# Minibinder substitutions against a Lacticaseibacillus UspA-related protein

The target is the universal stress protein UspA related nucleotide-binding protein from Lacticaseibacillus.

Target sequence: MEQEYKRLLVPVDGSQEADLAFQKALKVAVANHARMDILNVLDTKQFIGSYGGMISGDAIYQLTQDAQEYLEGLESRAKDEGVTDVHIHVRFGNPKNVISTDFPHEYKSDIIIIGATGLNAFERMLVGSVTEYVNRTAPCDVLIVKGAPKN

Starting binder: MKRKRIDLKKLKLIAIIDDEDGEVEEDDNLTFEDQFENFIKHPGQVTLDIDFTEQTVKAKKGGKTYVYKLQ

Computed backbone of the complex, before any changes:
């Protein structure tokens, strides 16, 4: 049996949509015996205050620690489900560019499994701006995972 | 499984990789803390990449990648 996907990129941001994408990615990774790269991009624009202020190095350190804790939880869940090759990453940058271009080129991702939307615009938004950009720009297959149907 | 937290003071520069020339000699003494301050001040000019599995941090600036590793 030949594997089709060997290196999965799974962008996450703590949202429910990202968690649903992660759950789908677990099934894909197990079925393909694939490496899973779980990536949390910390958006650089969120670190610049309304009037050009920059957050302190200590605050970025804390954000990095918080992201590591979140990602370690996902890593543990992946290993519990039978994914044996799991890597967790944080990057500071523009999520559109990092996910669509920088990371997959560097890590040779052959599929990106990503949630359709993020948080608050979810019910009337079909596809978030990061996901739309990634789908249009990525050098590999993109699997967009939709949220649960609304009642 | 729990990995060590990354401590900026424990990261040591182990390589400088020029995009055009490959690994080059260290001719500036940029600590990771210096790179972090550069990133905060100029976030569009410096990118930071943390790989928790390899316990490495990469700072990309000016066509060079500075690679740091937890000691």
């Amino acid at each position: 049996m030949e594997q089709e996907y060997k290196r999965l990129l799974v962008p996450v941001d703590g949202s429910q949509e990202a968690d649903l994408a992660f759950q789908k990615a677990l099934k894909v990774a197990v079925a393909n015996h694939a490496r899973m790269d779980i990536l949390n991009v910390l958006d650089t624009k969120q670190f610049i205050g309304s009037y050009g202020g920059m957050i302190s190095g200590d605050a970025i350190y804390q954000l990095t620690q918080d992201a590591q804790e979140y990602l370690e939880g996902l890593e543990s869940r992946a290993k519990d489900e039978g994914v044996t090759d799991v890597h967790i990453h944080v990057r500071f940058g523009n999520p559109k560019n990092v996910i669509s271009t920088d990371f997959p080129h560097e890590y040779k991702s052959d599929i990106i499994i990503i949630g359709a939307t993020g948080l608050n615009a979810f019910e009337r938004m079909l596809v978030g701006s990061v996901t739309e950009y990634v789908n249009r720009t990525a050098p590999c297959d993109v699997l967009i995972v939709k949220g649960a149907p609304k009642n | 499984m729990k990995r060590k937290r990354i401590d900026l003071k424990k990261l040591k520069l182990i390589a400088i990789i020029d995009d055009e020339d490959g690994e080059v000699e260290e001719d500036d003494n940029l600590t990771f803390e210096d790179q972090f301050e550069n990133f905060i001040k100029h976030p569009g000019q410096v990118t930071l990449d943390i790989d928790f599995t390899e316990q490495t941090v990469k700072a990309k600036k000016g066509g060079k990648t500075y690679v740091y590793k937890l000691q």

All structures and binding effects here are computed, not measured.

## Round 1

D7S/F36L/F39W in the binder is predicted to be harmless but no improvement, so the starting design remains the running best. On the binder's helix, W39 meets target T44, I60 and F92 as phenylalanine did. L36 keeps target I60 and trades G57 for Y61, while S7 gives up a faint contact with Y61. This largely hydrophobic patch seems to accept different nonpolar shapes.

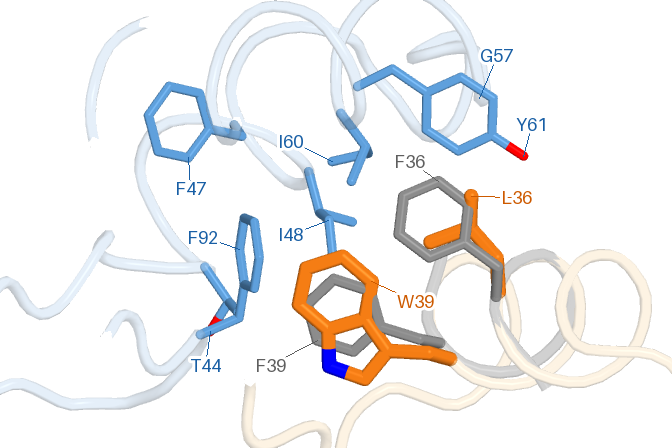
F39W and F36L near target T44, I60, Y61 and F92, with old side chains gray, new ones orange and target residues blue. Throughout, dashed lines are the polar contacts of just the one model drawn; the text follows the consensus of the predictions, so the two can differ.

## Round 2

D49R/T53L gives a poorer predicted binder, which cannot be placed reliably and is dropped. Binder D49 forms a salt bridge with target R91, so arginine would put like charges together. T53 rests against target H87 and hydrogen-bonds to the I88 backbone, and leucine lacks its hydroxyl. Either change could be responsible.

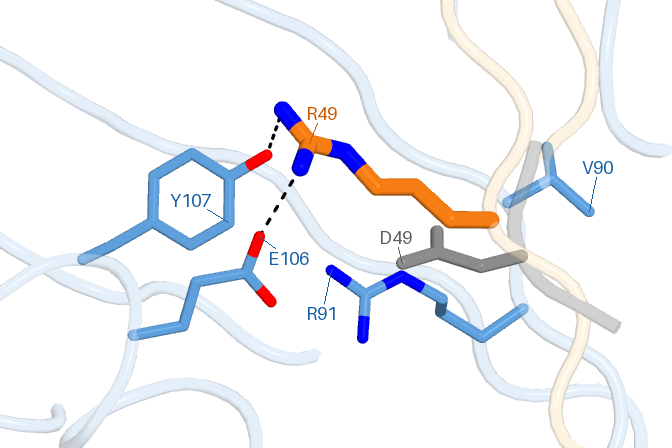
D49R beside target V90, R91 and E106.

## Round 3

I40L/D49G/F52L is predicted to stabilize the complex and becomes the running best. Binder L40 keeps the contact with target I60. G49 loses the salt bridge to target R91, but also removes a negative charge near E106. In the loop, L52 retains target Q68 and I88, including the backbone hydrogen bond to I88, while shedding phenylalanine's contacts with T64, L71, H89 and V90. Relief of repulsion or crowding may help, but no single substitution can be credited.

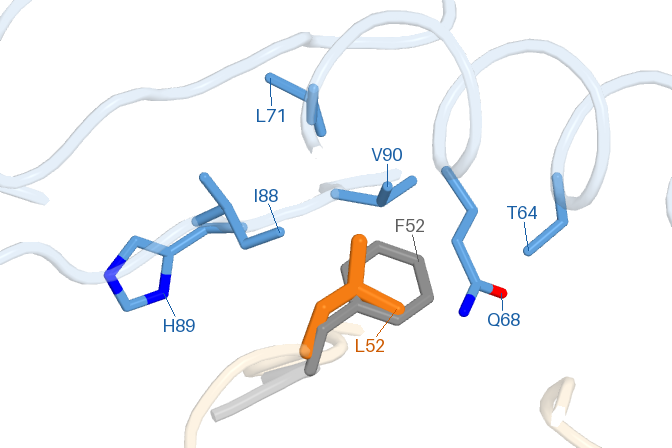
F52L among target T64, Q68, L71, I88, H89 and V90.

## Round 4

I6L/L48T is inferior by the score and is set aside. Binder L6 gains a backbone hydrogen bond to target Q68, and F36 and L52 pick up hydrophobic contacts. However, T48 only grazes target R91 and F92, whereas leucine lay against F92 and paired with its backbone. The salt bridge from binder K58 to target E106 also goes. Looser strand pairing plausibly outweighs the gains.

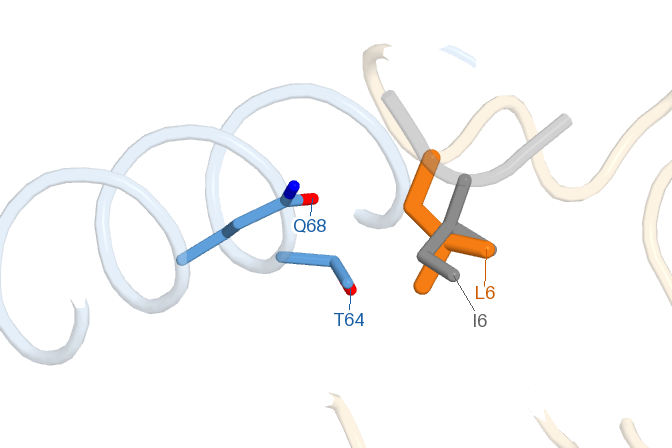
I6L near target T64 and Q68.

## Round 5

L52T/K58M is predicted to be very harmful, leaving no dependable binding geometry, and is discarded. Threonine offers less nonpolar surface than binder L52 presents to target Q68 and I88. Methionine cannot replace the salt bridge from K58 to target E106.

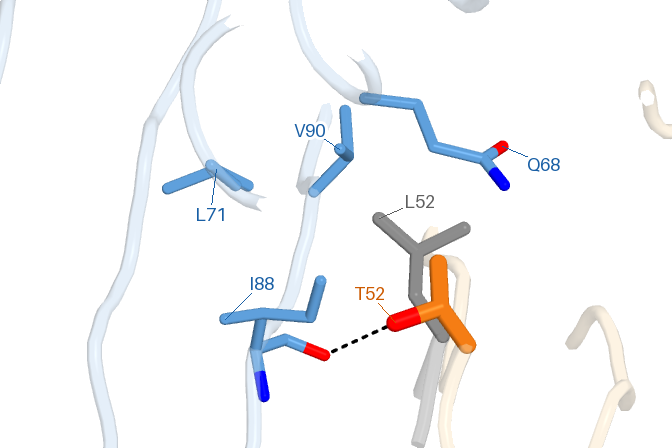
L52T facing target Q68, L71, I88 and V90.

## Round 6

With K4L/L48E/G49A, the design is a much poorer predicted binder with an uncertain position, and the running best stands. Binder K4 and G49 make only marginal contacts, with target Q68 and with V90 and R91 respectively. L48E is the likeliest cause, since it puts a charge where leucine covers the ring of target F92.

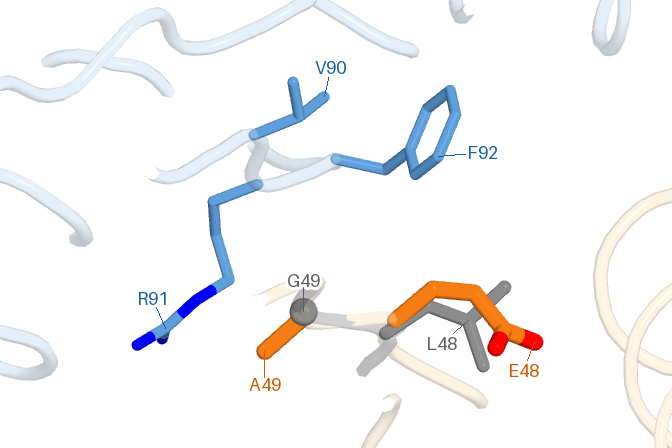
L48E and G49A along target V90, R91 and F92.

## Round 7

L40N/D51F/T53F is predicted to destabilize the complex severely and is not kept. No reliable arrangement emerges, so only the old contacts offer clues. Polar asparagine replaces binder L40 against target I60. Bulky rings replace D51, beside target H89, and T53, which hydrogen-bonds to the target's I88 backbone.

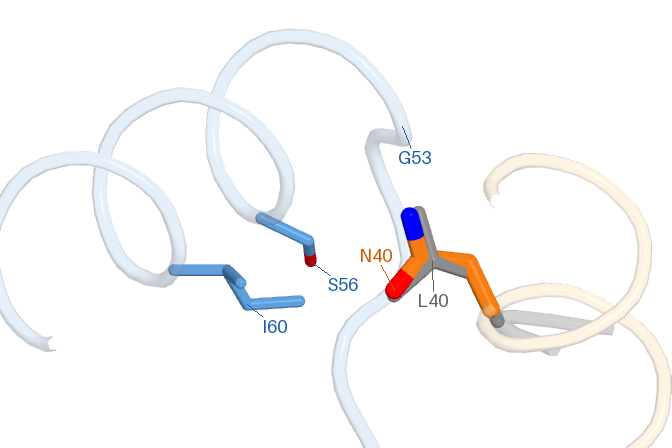
L40N, overlaid on the earlier design's pose, near target G53, S56 and I60.

## Round 8

R5F/L52R is far inferior by the score, cannot be positioned with confidence and is dropped. Phenylalanine replaces binder R5 against the polar target Q65. Arginine brings a long, charged side chain to the partly hydrophobic site around target I88. Together with round 5, this suggests position 52 prefers a nonpolar residue, though neither round isolates it.

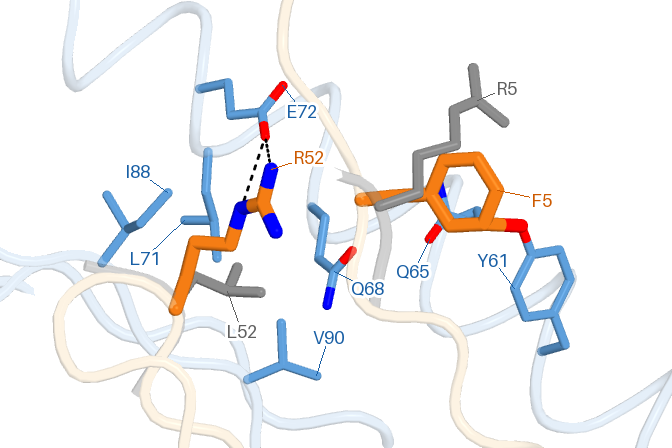
L52R and R5F near target Q65, Q68, L71, I88 and V90.

## Round 9

The prediction for I50T/T53S/E54D is strongly harmful, with no settled binding mode, so the running best is unchanged. Binder I50 pairs with the backbone of target V90, and threonine makes that strand position more polar. S53 keeps a hydroxyl but loses a methyl group near target H87, which E54 only brushes. Reduced nonpolar contact is a possible cause.

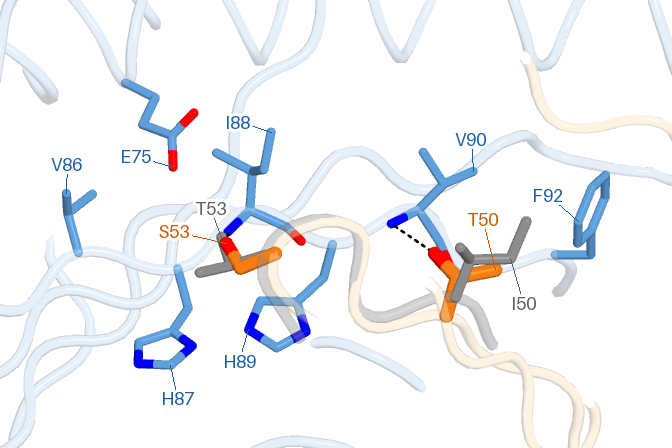
I50T and T53S along target H87, I88, H89, V90 and F92.

## Round 10

I6T/L40Y/D51E yields a far poorer predicted binder, again without a trustworthy placement, and is rejected. Binder I6 only skims target Q65 and Q68, and D51E lengthens an acid beside target H89. Tyrosine may be too bulky where L40 meets target I60, but the contacts do not settle the cause.

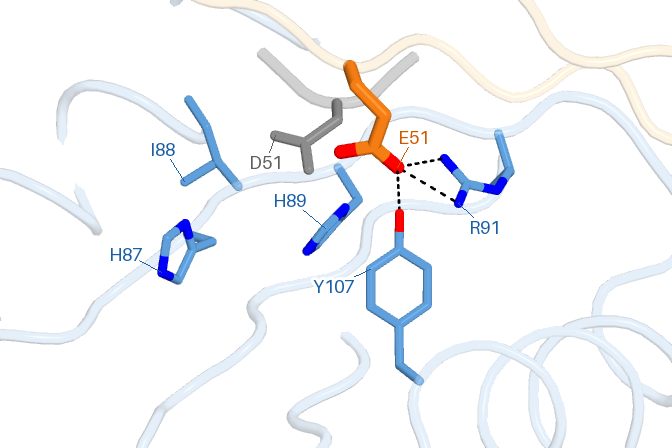
D51E near target H87, H89, R91 and Y107.

## Round 11

L40A/G49D/Y68I is predicted to destabilize the complex greatly, leaving its geometry unresolved, and is not adopted. Alanine removes most of the binder side chain that meets target I60. D49 restores the starting residue near target R91 and E106, so it is unlikely to explain the whole loss. Binder Y68 has no lasting target contact, and replacing it might disturb the fold.

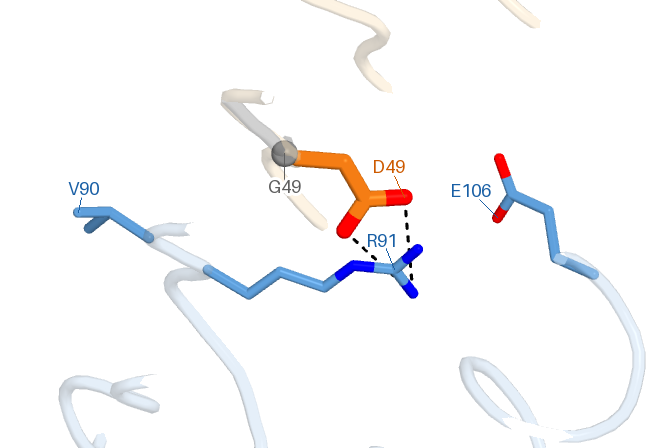
G49D beside target V90, R91 and E106.

## Round 12

R5K/L30I/T47K is predicted to be helpful and is carried forward as the running best. Binder T47 made no consistent contact, but K47 reaches target D102 and forms a salt bridge. K5 stays against target Q65 and adds a salt bridge to E69, while I30 remains off the interface. Binder R3 also pairs with target E72, and the I6 backbone hydrogen-bonds to Q65 and Q68. Better matching of the target's acidic residues is a reasonable explanation for the joint gain.

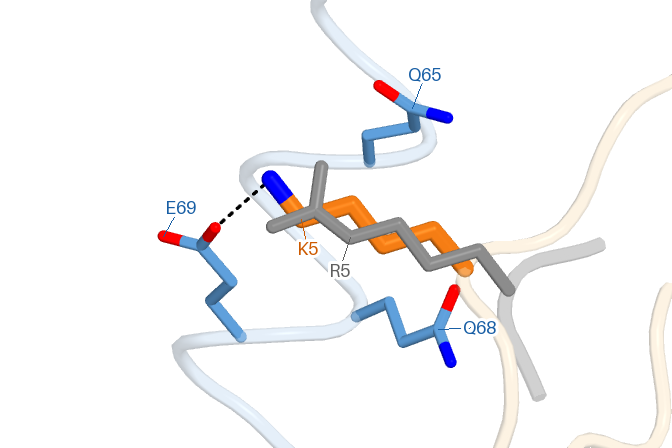
R5K near target Q65, Q68 and E69.

## Round 13

By the score, F36K/L48E/I50M is far inferior. It has no credible placement and is discarded. All three original binder residues touch target F92, with F36 also meeting I60 and I50 meeting V90. Putting two charges into this hydrophobic cluster is probably costly, consistent with L48E in round 6.

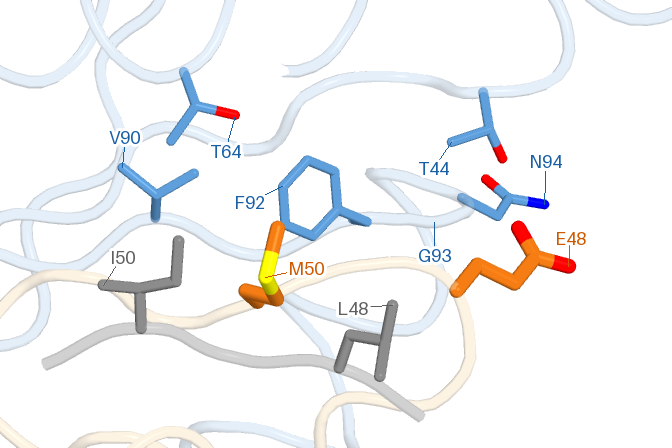
I50M and L48E, overlaid on the earlier design's pose, near target T44, T64, V90 and F92.

## Round 14

A15K/L70Q makes a better predicted binder and takes over as the running best. Both positions lie on binder strands with no persistent target contact before or after, so the contacts do not explain the gain.

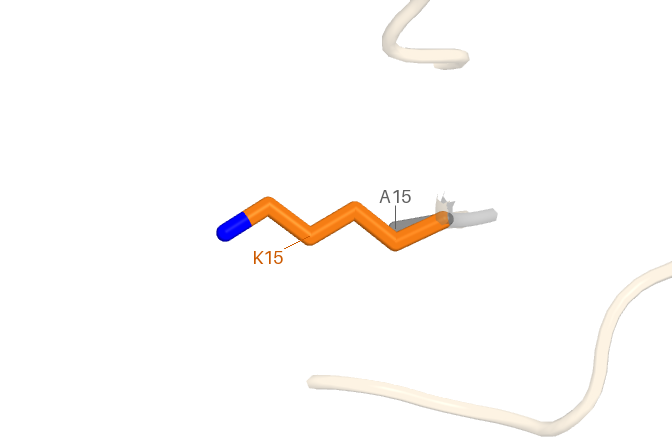
A15K, with no target residue close enough to draw.

## Round 15

K5H/L8F/D51H is predicted to be harmful and is left behind, despite new contacts. Binder H5 adds a hydrogen bond to target Q65. H51 hydrogen-bonds to target H87 and lies against H87, H89 and Y107, where aspartate made only light contact, and L40 gains target M54. F8, like leucine, merely grazes the target. The salt bridge from binder K9 to target D58 is lost, which may contribute.

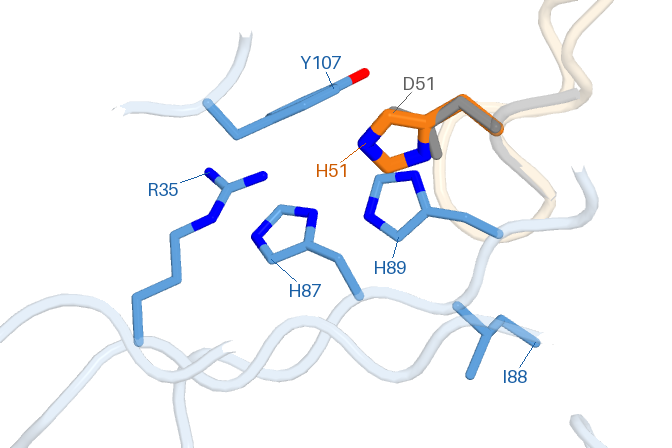
D51H among target H87, H89 and Y107.

## Round 16

L8V/L48F is predicted to destabilize the complex substantially, so the running best holds. Binder F48 preserves both the backbone bond and the side-chain contact with target F92. V8 settles against target G57 and I60, and K58 regains target E106. However, binder I50 loses its side-chain contact with target V90, and I6 its backbone bond to Q68. This hints at a shifted fit, though it hardly explains so large a loss.

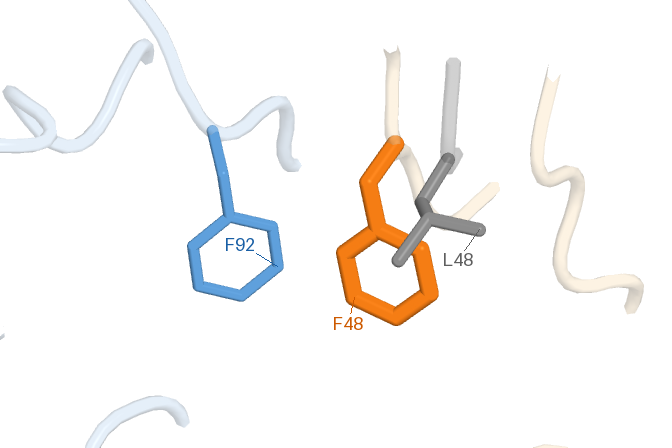
L48F beside target F92.

## Round 17

K9R/G44D is superior by the score and becomes the running best. In the binder's N-terminal loop, R9 keeps lysine's salt bridge to target D58 and adds contact with Y61. Arginine's flat guanidinium group suits an aromatic neighbor, which may account for the gain. Position 44 stays off the interface, but an indirect contribution cannot be excluded.

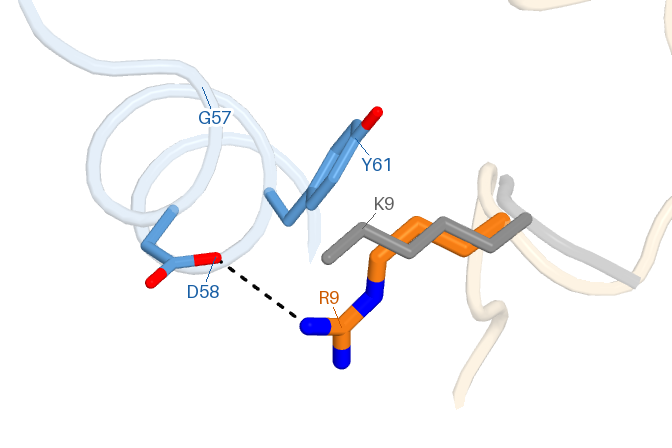
K9R near target G57, D58 and Y61.

## Round 18

I16T/N38I is predicted to be harmless, with essentially no change, and is not retained. Neither the binder's strand position 16 nor its helix position 38 engages the target steadily with either residue.

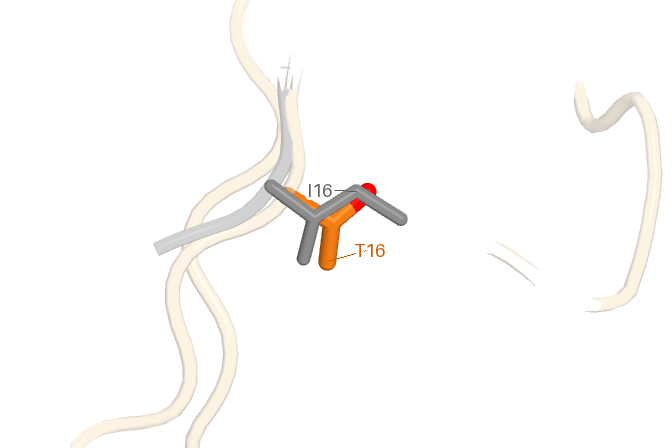
I16T, with no target residue within drawing range.

## The final design

The round 17 design is the best overall, a far better predicted binder than the start, with a confidently modelled interface. It combines I40L/D49G/F52L, R5K/L30I/T47K, A15K/L70Q and K9R/G44D.

Final binder: MKRKKIDLRKLKLIKIIDDEDGEVEEDDNITFEDQFENFLKHPDQVKLGIDLTEQTVKAKKGGKTYVYKQQ

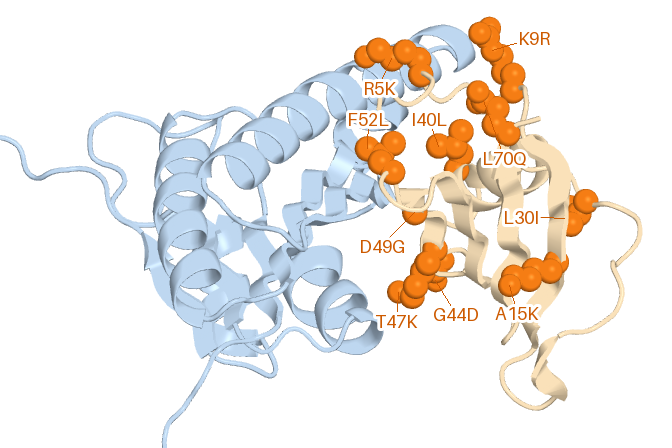
The final complex, with the target pale blue, the binder pale orange and side chains that differ from the start as orange spheres.

## What this target wants

The predictions favor a binder strand paired with the target's strand, with backbone hydrogen bonds from binder L48, I50 and L52 to target F92, V90 and I88. They favor aliphatic side chains at these positions, glycine at 49, and threonine at 53, against target H87 and bonded to the I88 backbone. On the binder's helix, nonpolar F36, F39 and L40 cover target I60, F92 and M54, with some freedom of shape at 36 and 39.

Around this core, the predictions favor positive charges: binder R3 for target E72 and E75, R9 for D58 and Y61, K47 for D102, and K60 for E106. The backbone of binder K4 and I6 adds hydrogen bonds along the target helix bearing Q65 and Q68.

The predictions disfavor polar or charged replacements at binder 36, 40, 48, 50 and 52, large size changes at 40 and 48, and replacing T53. These preferences are inferred from substitutions made in groups, and extra contacts alone do not guarantee a better predicted binder.